Student: The target is glycine cleavage system H protein: MNIPAELKYATTDEWVKVEGDVATIGITDYAQDSLSDVVFFEAIVSVGDTIKAKQQIATVESVKAAADINSPVSGEVIAINEALADSPELVNKDPYGTAWMIKVKMSNPSELDNLMDAAGYESYCSGREH

The starting nanobody is: EVQLVESGGGLVQPGRSLTLSCAASGFISSMDLVGWYRQAPGKQRELVAAIIGRYEVYADSVKGRFTISRDNAKNSIYLQMNSLRPEDTALYYCAAENFGSGSLYEYWGQGTQVTVSS

Backbone model:
């Protein structure tokens, strides 16, 4: 299981990459593995929308299950990955790279303190096996 | 393909200003992100400022002091750096990225050195 050290993690299996006041959000390797083959992605927010932490921003469907994707942070949506609608399998193939889902200009960066680092997320995932 | 060339770096005293310029050989207006990154010795490369669509974004350490701008007619990106501090000393890179191709396409310049010292 791949858990990059530089990211922050939510208990709902979203990752956050922080660059200045921008958060990039996607789902983890743990989440994509649990879902199996992803066949559908839809963002339910648009560029310019104001969102709150824990708000749903996307839906992912696999051959096995559907999942709500939530934003770990509040702010304004500034980018959406348009490639995922046409190539949802990128979520399985490259969850931390080409399968980023949205970028948010954060309105409350202190919300990052509620997220896990890589070691904390690894422990969290280990406790969920079985 | 886009080639990026930075200029305007140099040695300056603390509290002074510099303007960095980045000339592009391809259309930067088609890029999803254009911006400036910097790398100080012994540190990881970090975002300084970027333009993503209509949004300007900044590192916390430079907010209020640095301003990014773009001139599409000149196919150029600028970084105005005011109230410079010794910790701003770094190699500054111009960057451009497309998001929507299913691959991460990044273009980087060679960098221009900024040194802030008495």
């Amino acid at each position: 299981m791949n858990i990059p050290a530089e990211l922050k993690y939510a208990t709902t299996d979203e990752w956050v990459k922080v660059e200045g006041d921008v958060a990039t959000i996607g789902i983890t390797d743990y989440a994509q593995d649990s879902l199996s083959d992803v066949v559908f992605f839809e963002a339910i927010v648009s560029v310019g929308d104001t969102i709150k932490a824990k708000q749903q921003i996307a839906t992912v469907e696999s051959v096995k299950a559907a999942a709500d994707i939530n934003s770990p942070v509040s702010g304004e949506v500034i980018a959406i990955n348009e490639a995922l609608a046409d190539s949802p399998e990128l979520v399985n193939k490259d969850p931390y790279g080409t399968a980023w889902m949205i970028k948010v200009k954060m309105s409350n960066p202190s919300e990052l303190d509620n997220l896990m680092d890589a070691a904390g997320y690894e422990s969290y995932c280990s406790g969920r096996e079985h | 393909e886009v080639q990026l060339v930075e200029s305007g770096g140099g040695l300056v005293q603390p509290g002074r200003s510099l303007t960095l310029s980045c000339a592009a050989s391809g259309f930067i207006s088609s890029m999803d992100l254009v911006g400036w990154y910097r790398q100080a010795p012994g540190k990881q490369r970090e975002l300084v400022a970027a333009i993503i669509g209509r949004y300007e974004v900044y590192a916390d350490s430079v907010k209020g002091r640095f301003t990014i701008s773009r001139d599409n007619a000149k196919n150029s990106i600028y970084l105005q750096m005011n109230s410079l501090r010794p910790e701003d000393t770094a190699l500054y890179y111009c960057a451009a990225e497309n998001f929507g191709s299913g691959s991460l396409y990044e273009y980087w310049g060679q960098g221009t050195q900024v040194t802030v010292s008495s």

Tutor: All structures and binding outcomes here are computed predictions, not measurements.

Student: Numbering sequentially along each chain, binder Tyr55 in CDR2 rests against target Glu76 and Ile78 and hydrogen-bonds to Glu76. Could p.Tyr55Ile cost the binder some grip?

Tutor: Yes, the predicted grip loosens greatly, and no reliable binding arrangement emerges. Isoleucine probably cannot replace a broad ring bearing a hydrogen-bond donor.

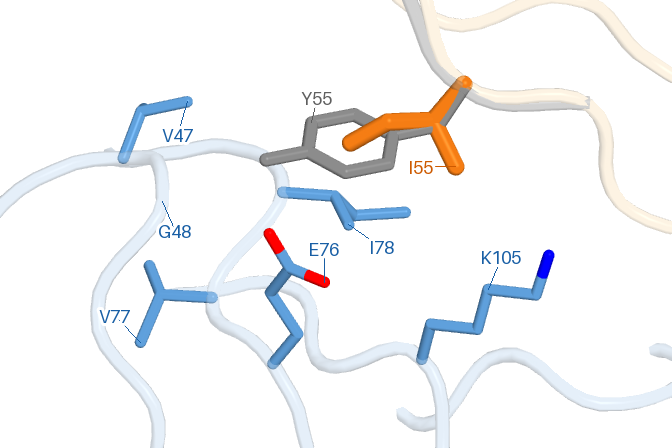
The p.Tyr55Ile edit near target Glu76 and Ile78, with the old side chain gray, the new orange and target residues blue. These views use one predicted model apiece and draw its polar contacts as dashes; the description keeps to bonds found in a majority of the models.

Student: Binder Leu104 in CDR3 contacts target Gly97 and Thr98. Does p.Leu104Pro give the target a stronger partner?

Tutor: No, a roughly equivalent one is predicted, so leucine stays. Proline makes no lasting contact, suggesting leucine contributes little.

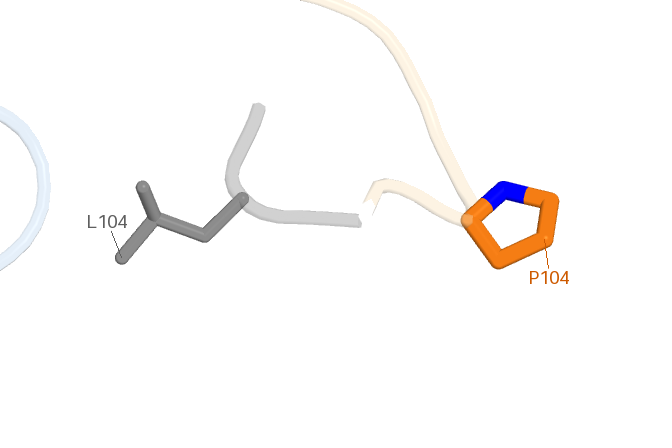
The p.Leu104Pro edit, with no target residue close enough to draw.

Student: Binder Leu33 in CDR1 has no consistent target contact. Is the p.Leu33Ile candidate a weaker or stronger partner?

Tutor: Much weaker, the prediction says, with no dependable placement. The contacts don't explain why.

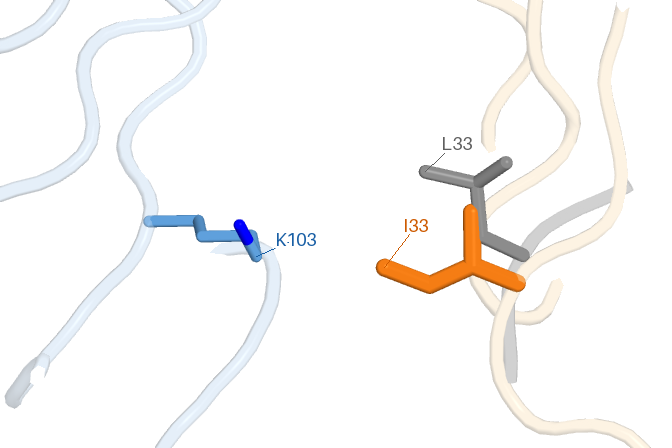
The p.Leu33Ile edit near target Lys103.

Student: Back at binder Leu104, beside target Gly97 and Thr98, is p.Leu104Tyr an upgrade?

Tutor: Yes, a large predicted upgrade, and it becomes the running best. Tyrosine lies against target Asn81, Ala83, Thr98 and Trp100, hydrogen-bonding to Trp100. Binder Phe99 gains contact with target Asn81 and backbone hydrogen bonds with Glu82 and Ala83. CDR2 loses its Ile52 contact with target Ile78 and hydrogen bonds to target Lys105 and Asp21, but better anchoring of CDR3 apparently outweighs that.

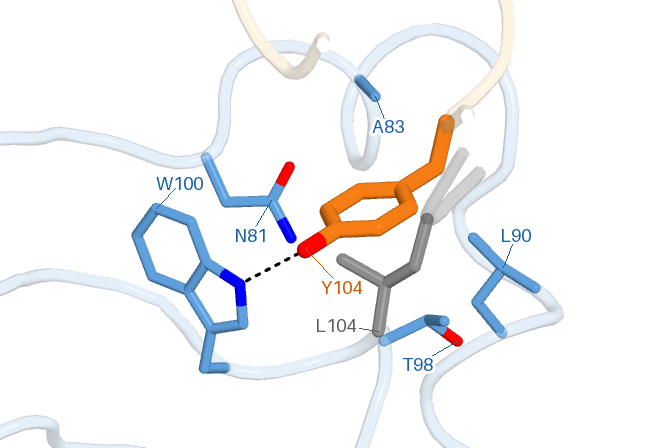
The p.Leu104Tyr edit near target Asn81, Ala83, Thr98 and Trp100.

Student: Besides those backbone bonds, binder Phe99 in CDR3 touches target Ala79, Asn81 and Trp100. Is p.Phe99Tyr favourable?

Tutor: It is predicted to be about neutral, so phenylalanine stays. Tyrosine keeps those interactions and adds target Ile80; its hydroxyl seems to bring no net benefit.

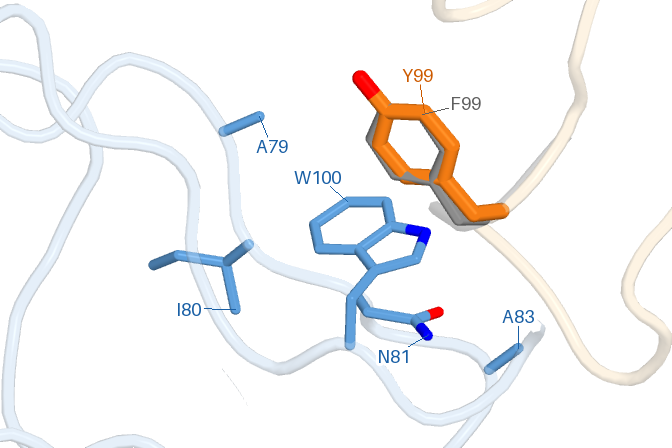
The p.Phe99Tyr edit near target Ala79, Ile80, Asn81 and Trp100.

Student: Binder Tyr55 still meets target Glu76 and Ile78. Could p.Tyr55Trp loosen the grip?

Tutor: No, the modelled grip stays about as before, and tyrosine is retained. Tryptophan preserves both contacts and the Glu76 hydrogen bond, and reaches target Val47. Either aromatic donor appears to suit this patch.

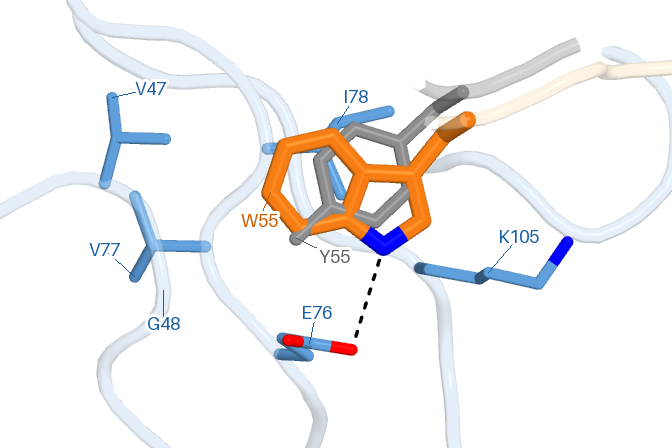
The p.Tyr55Trp edit near target Val47, Glu76 and Ile78.

Student: Binder Gly100 in CDR3 only grazes target Glu82. Does p.Gly100Ile make a stronger partner than the running best?

Tutor: No, a far weaker one is predicted, without a settled pose. A bulky, branched side chain may disturb the loop beside binder Phe99's backbone bonds.

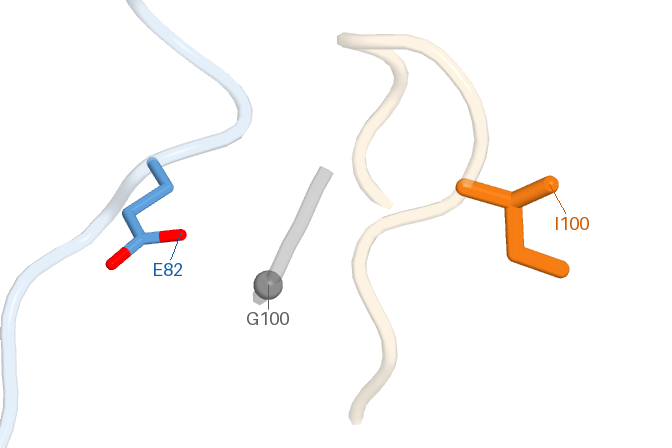
The p.Gly100Ile edit near target Glu82.

Student: Binder Tyr104 contacts target Asn81, Ala83, Thr98 and Trp100. Is the p.Tyr104Phe candidate weaker or stronger?

Tutor: Much weaker, by prediction. Phenylalanine keeps only the Thr98 contact. Since just the hydroxyl is removed, its hydrogen bond to target Trp100 probably holds the ring in place.

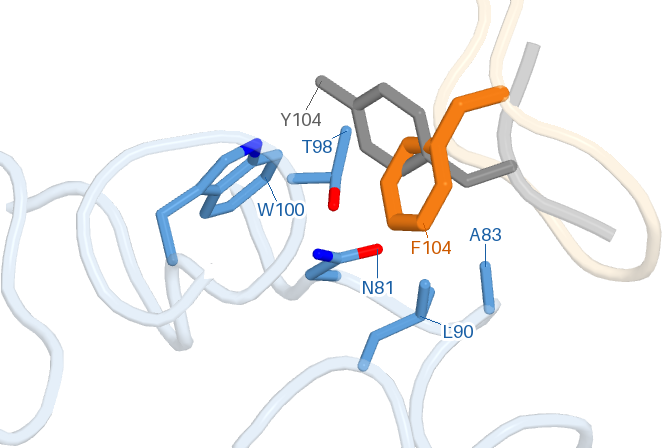
The p.Tyr104Phe edit near target Asn81, Thr98 and Trp100.

Student: Is p.Tyr55Lys, replacing the binder's ring against target Glu76 and Ile78, an upgrade?

Tutor: No, it's a steep predicted downgrade, leaving the binder's placement uncertain. Lysine could complement glutamate's charge, but its flexible chain is probably a poor substitute for a flat ring.

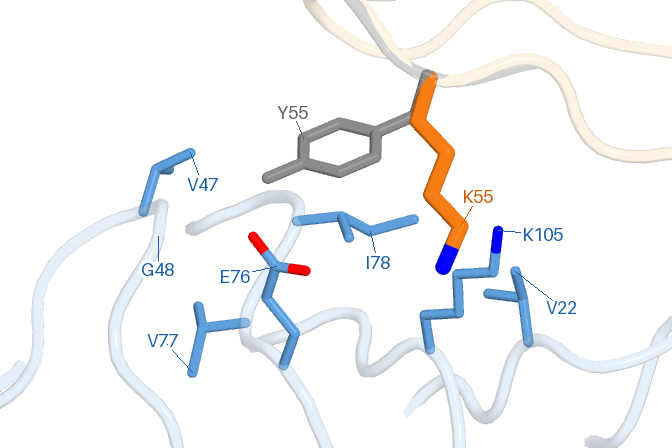
The p.Tyr55Lys edit near target Glu76, Ile78 and Lys105.

Student: Binder Val57 in CDR2 touches target Val22, while binder Phe99 and Tyr104 share target Asn81 and Trp100. Is p.Val57Leu + p.Phe99Ser + p.Tyr104His favourable?

Tutor: No, it is predicted to be strongly unfavourable, and no convincing complex forms. Shrinking both CDR3 side chains plausibly costs packing, though no single edit can be blamed.

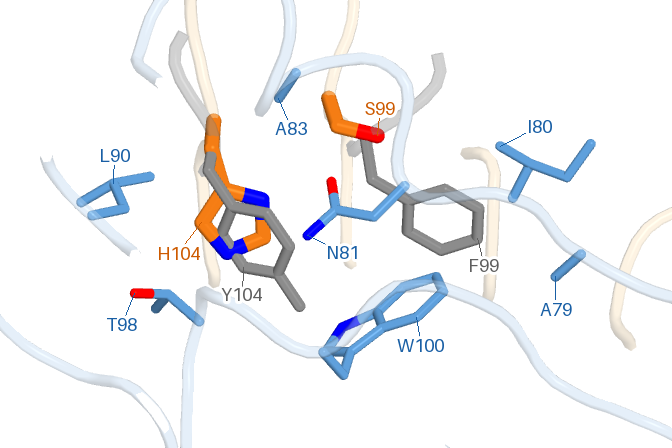
The p.Phe99Ser and p.Tyr104His edits near target Asn81, Ala83 and Trp100.

Student: Binder Leu33, Tyr58 in CDR2 and Gly100 just brush target Lys103, Gly20 and Glu82, respectively. Could p.Leu33Ile + p.Tyr58Leu + p.Gly100Asn cost some grip?

Tutor: No, the predicted grip tightens, making this the running best. Ile33 now sits against target Lys103, while Leu58 and Asn100 remain peripheral. Binder Ile52 regains target Ile78, although binder Phe99 loses target Ala79 and binder Gly102 loses a backbone hydrogen bond to target Asp86. The added packing may help, but no edit earns individual credit, especially as p.Leu33Ile alone fares badly in the starting design.

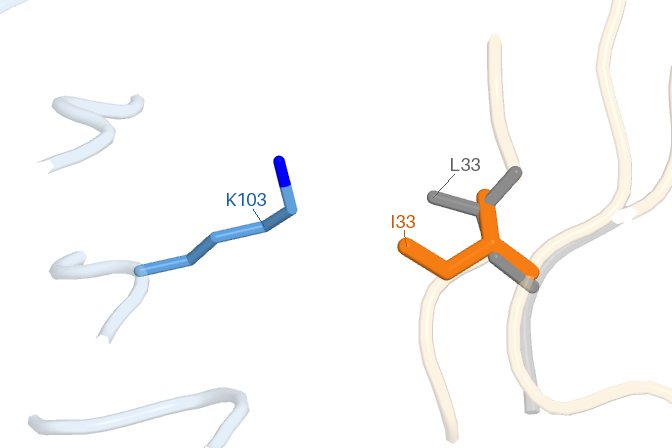
The p.Leu33Ile edit beside target Lys103.

Student: Binder Phe99 now touches target Ile80, Asn81 and Trp100, binder Asn100 skims Glu82, and binder Tyr104 keeps its Trp100 bond. Does p.Phe99Tyr + p.Asn100Thr + p.Tyr104Gly make a stronger partner?

Tutor: No, a much weaker one is expected, with no trustworthy pose. Glycine removes Tyr104's ring and hydroxyl, a likely cost, but the other edits may contribute.

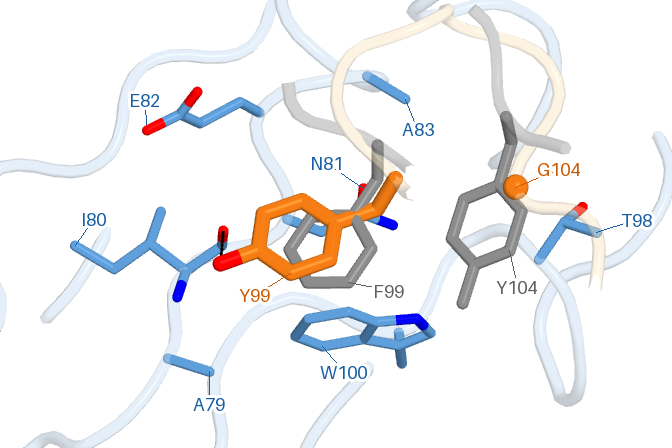
The p.Phe99Tyr and p.Tyr104Gly edits near target Asn81, Thr98 and Trp100.

Student: Starting from those same residues and contacts, is the p.Phe99Ile + p.Asn100Ser + p.Tyr104Leu candidate weaker or stronger?

Tutor: Far weaker in the prediction, and its position is unresolved. Hydrophobic side chains alone may not replace the two rings, though serine's effect cannot be separated out.

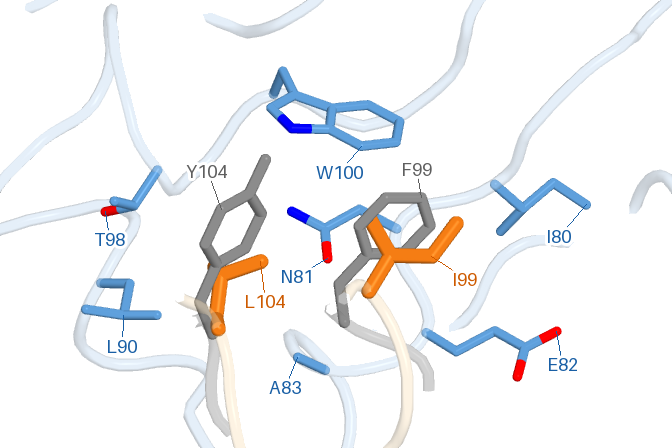
The p.Phe99Ile and p.Tyr104Leu edits near target Ile80, Asn81 and Trp100.

Student: With binder Phe99 against target Ile80, Asn81 and Trp100, and backbone-bonded to Ala83, is p.Phe99Tyr alone an upgrade?

Tutor: No, it's a large predicted downgrade, with no reliable fit. The same edit is neutral in the earlier background, so perhaps the loop now has less room for a hydroxyl. The contacts don't settle it.

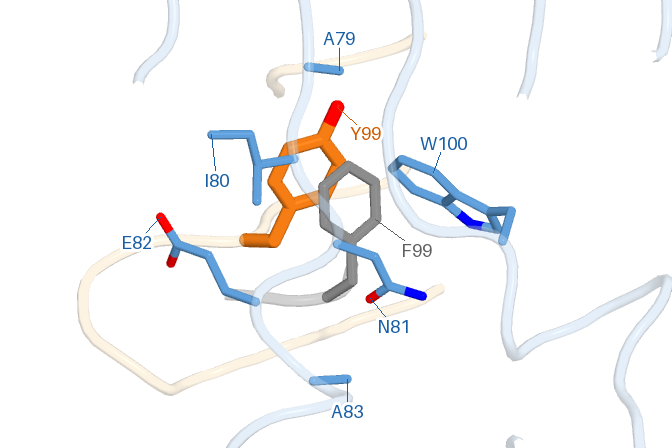
The p.Phe99Tyr edit near target Ile80, Asn81, Ala83 and Trp100.

Student: Binder Asn100 hardly reaches target Glu82. Is p.Asn100Met favourable?

Tutor: No, the computed effect is strongly unfavourable, even though methionine makes fuller contact with Glu82. As with isoleucine, a large nonpolar group may suit this spot beside an acidic residue poorly.

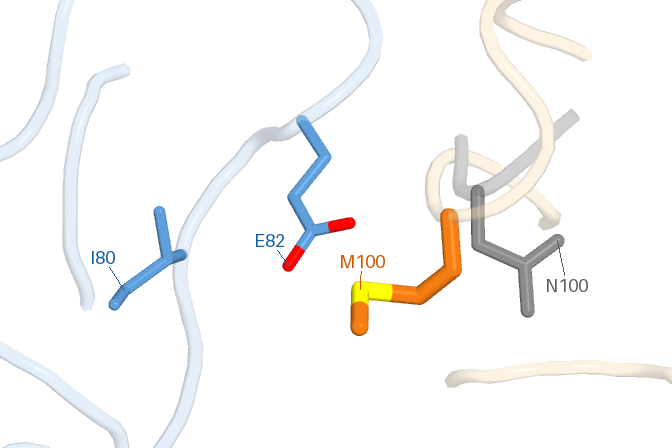
The p.Asn100Met edit near target Ile80 and Glu82.

Student: Which design is best overall?

Tutor: The one carrying p.Leu33Ile + p.Tyr58Leu + p.Gly100Asn + p.Leu104Tyr, confidently modelled and predicted to bind far better than the start: EVQLVESGGGLVQPGRSLTLSCAASGFISSMDIVGWYRQAPGKQRELVAAIIGRYEVLADSVKGRFTISRDNAKNSIYLQMNSLRPEDTALYYCAAENFNSGSYYEYWGQGTQVTVSS

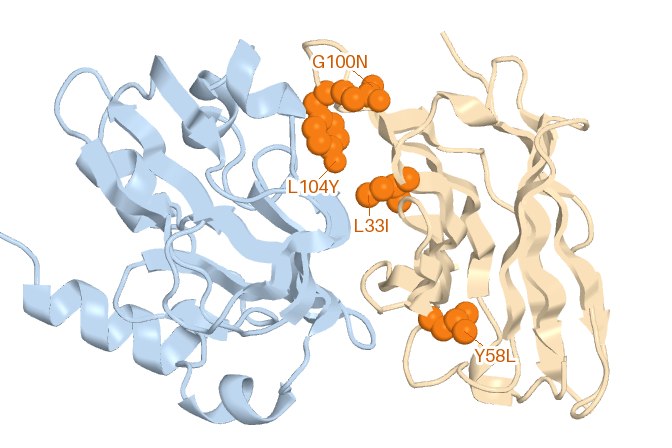
The final complex, with the target pale blue, the binder pale orange and side chains that differ from the start as orange spheres.

Student: What does this target want from a binder?

Tutor: The predictions favour two aromatic anchors in CDR3. Tyr104 supplies a ring and a hydroxyl that bonds to target Trp100. Phe99 covers target Ile80, Asn81 and Trp100 while its backbone pairs with Ala83.

In CDR2, they favour an aromatic hydrogen-bond donor at position 55, against target Glu76 and Ile78, beside binder Arg54's salt bridge to Glu76. Binder Ile33, Leu47, Ile52 and Val57 add aliphatic packing against target Lys103, Glu19, Ile78 and Val22, respectively. Binder position 100 accommodates glycine or, with its accompanying edits, asparagine.

They disfavour isoleucine or lysine at binder position 55, large nonpolar residues at 100, and losing the hydroxyl at 104. Tyrosine at 99 is risky, because its effect depends on the rest of the binder.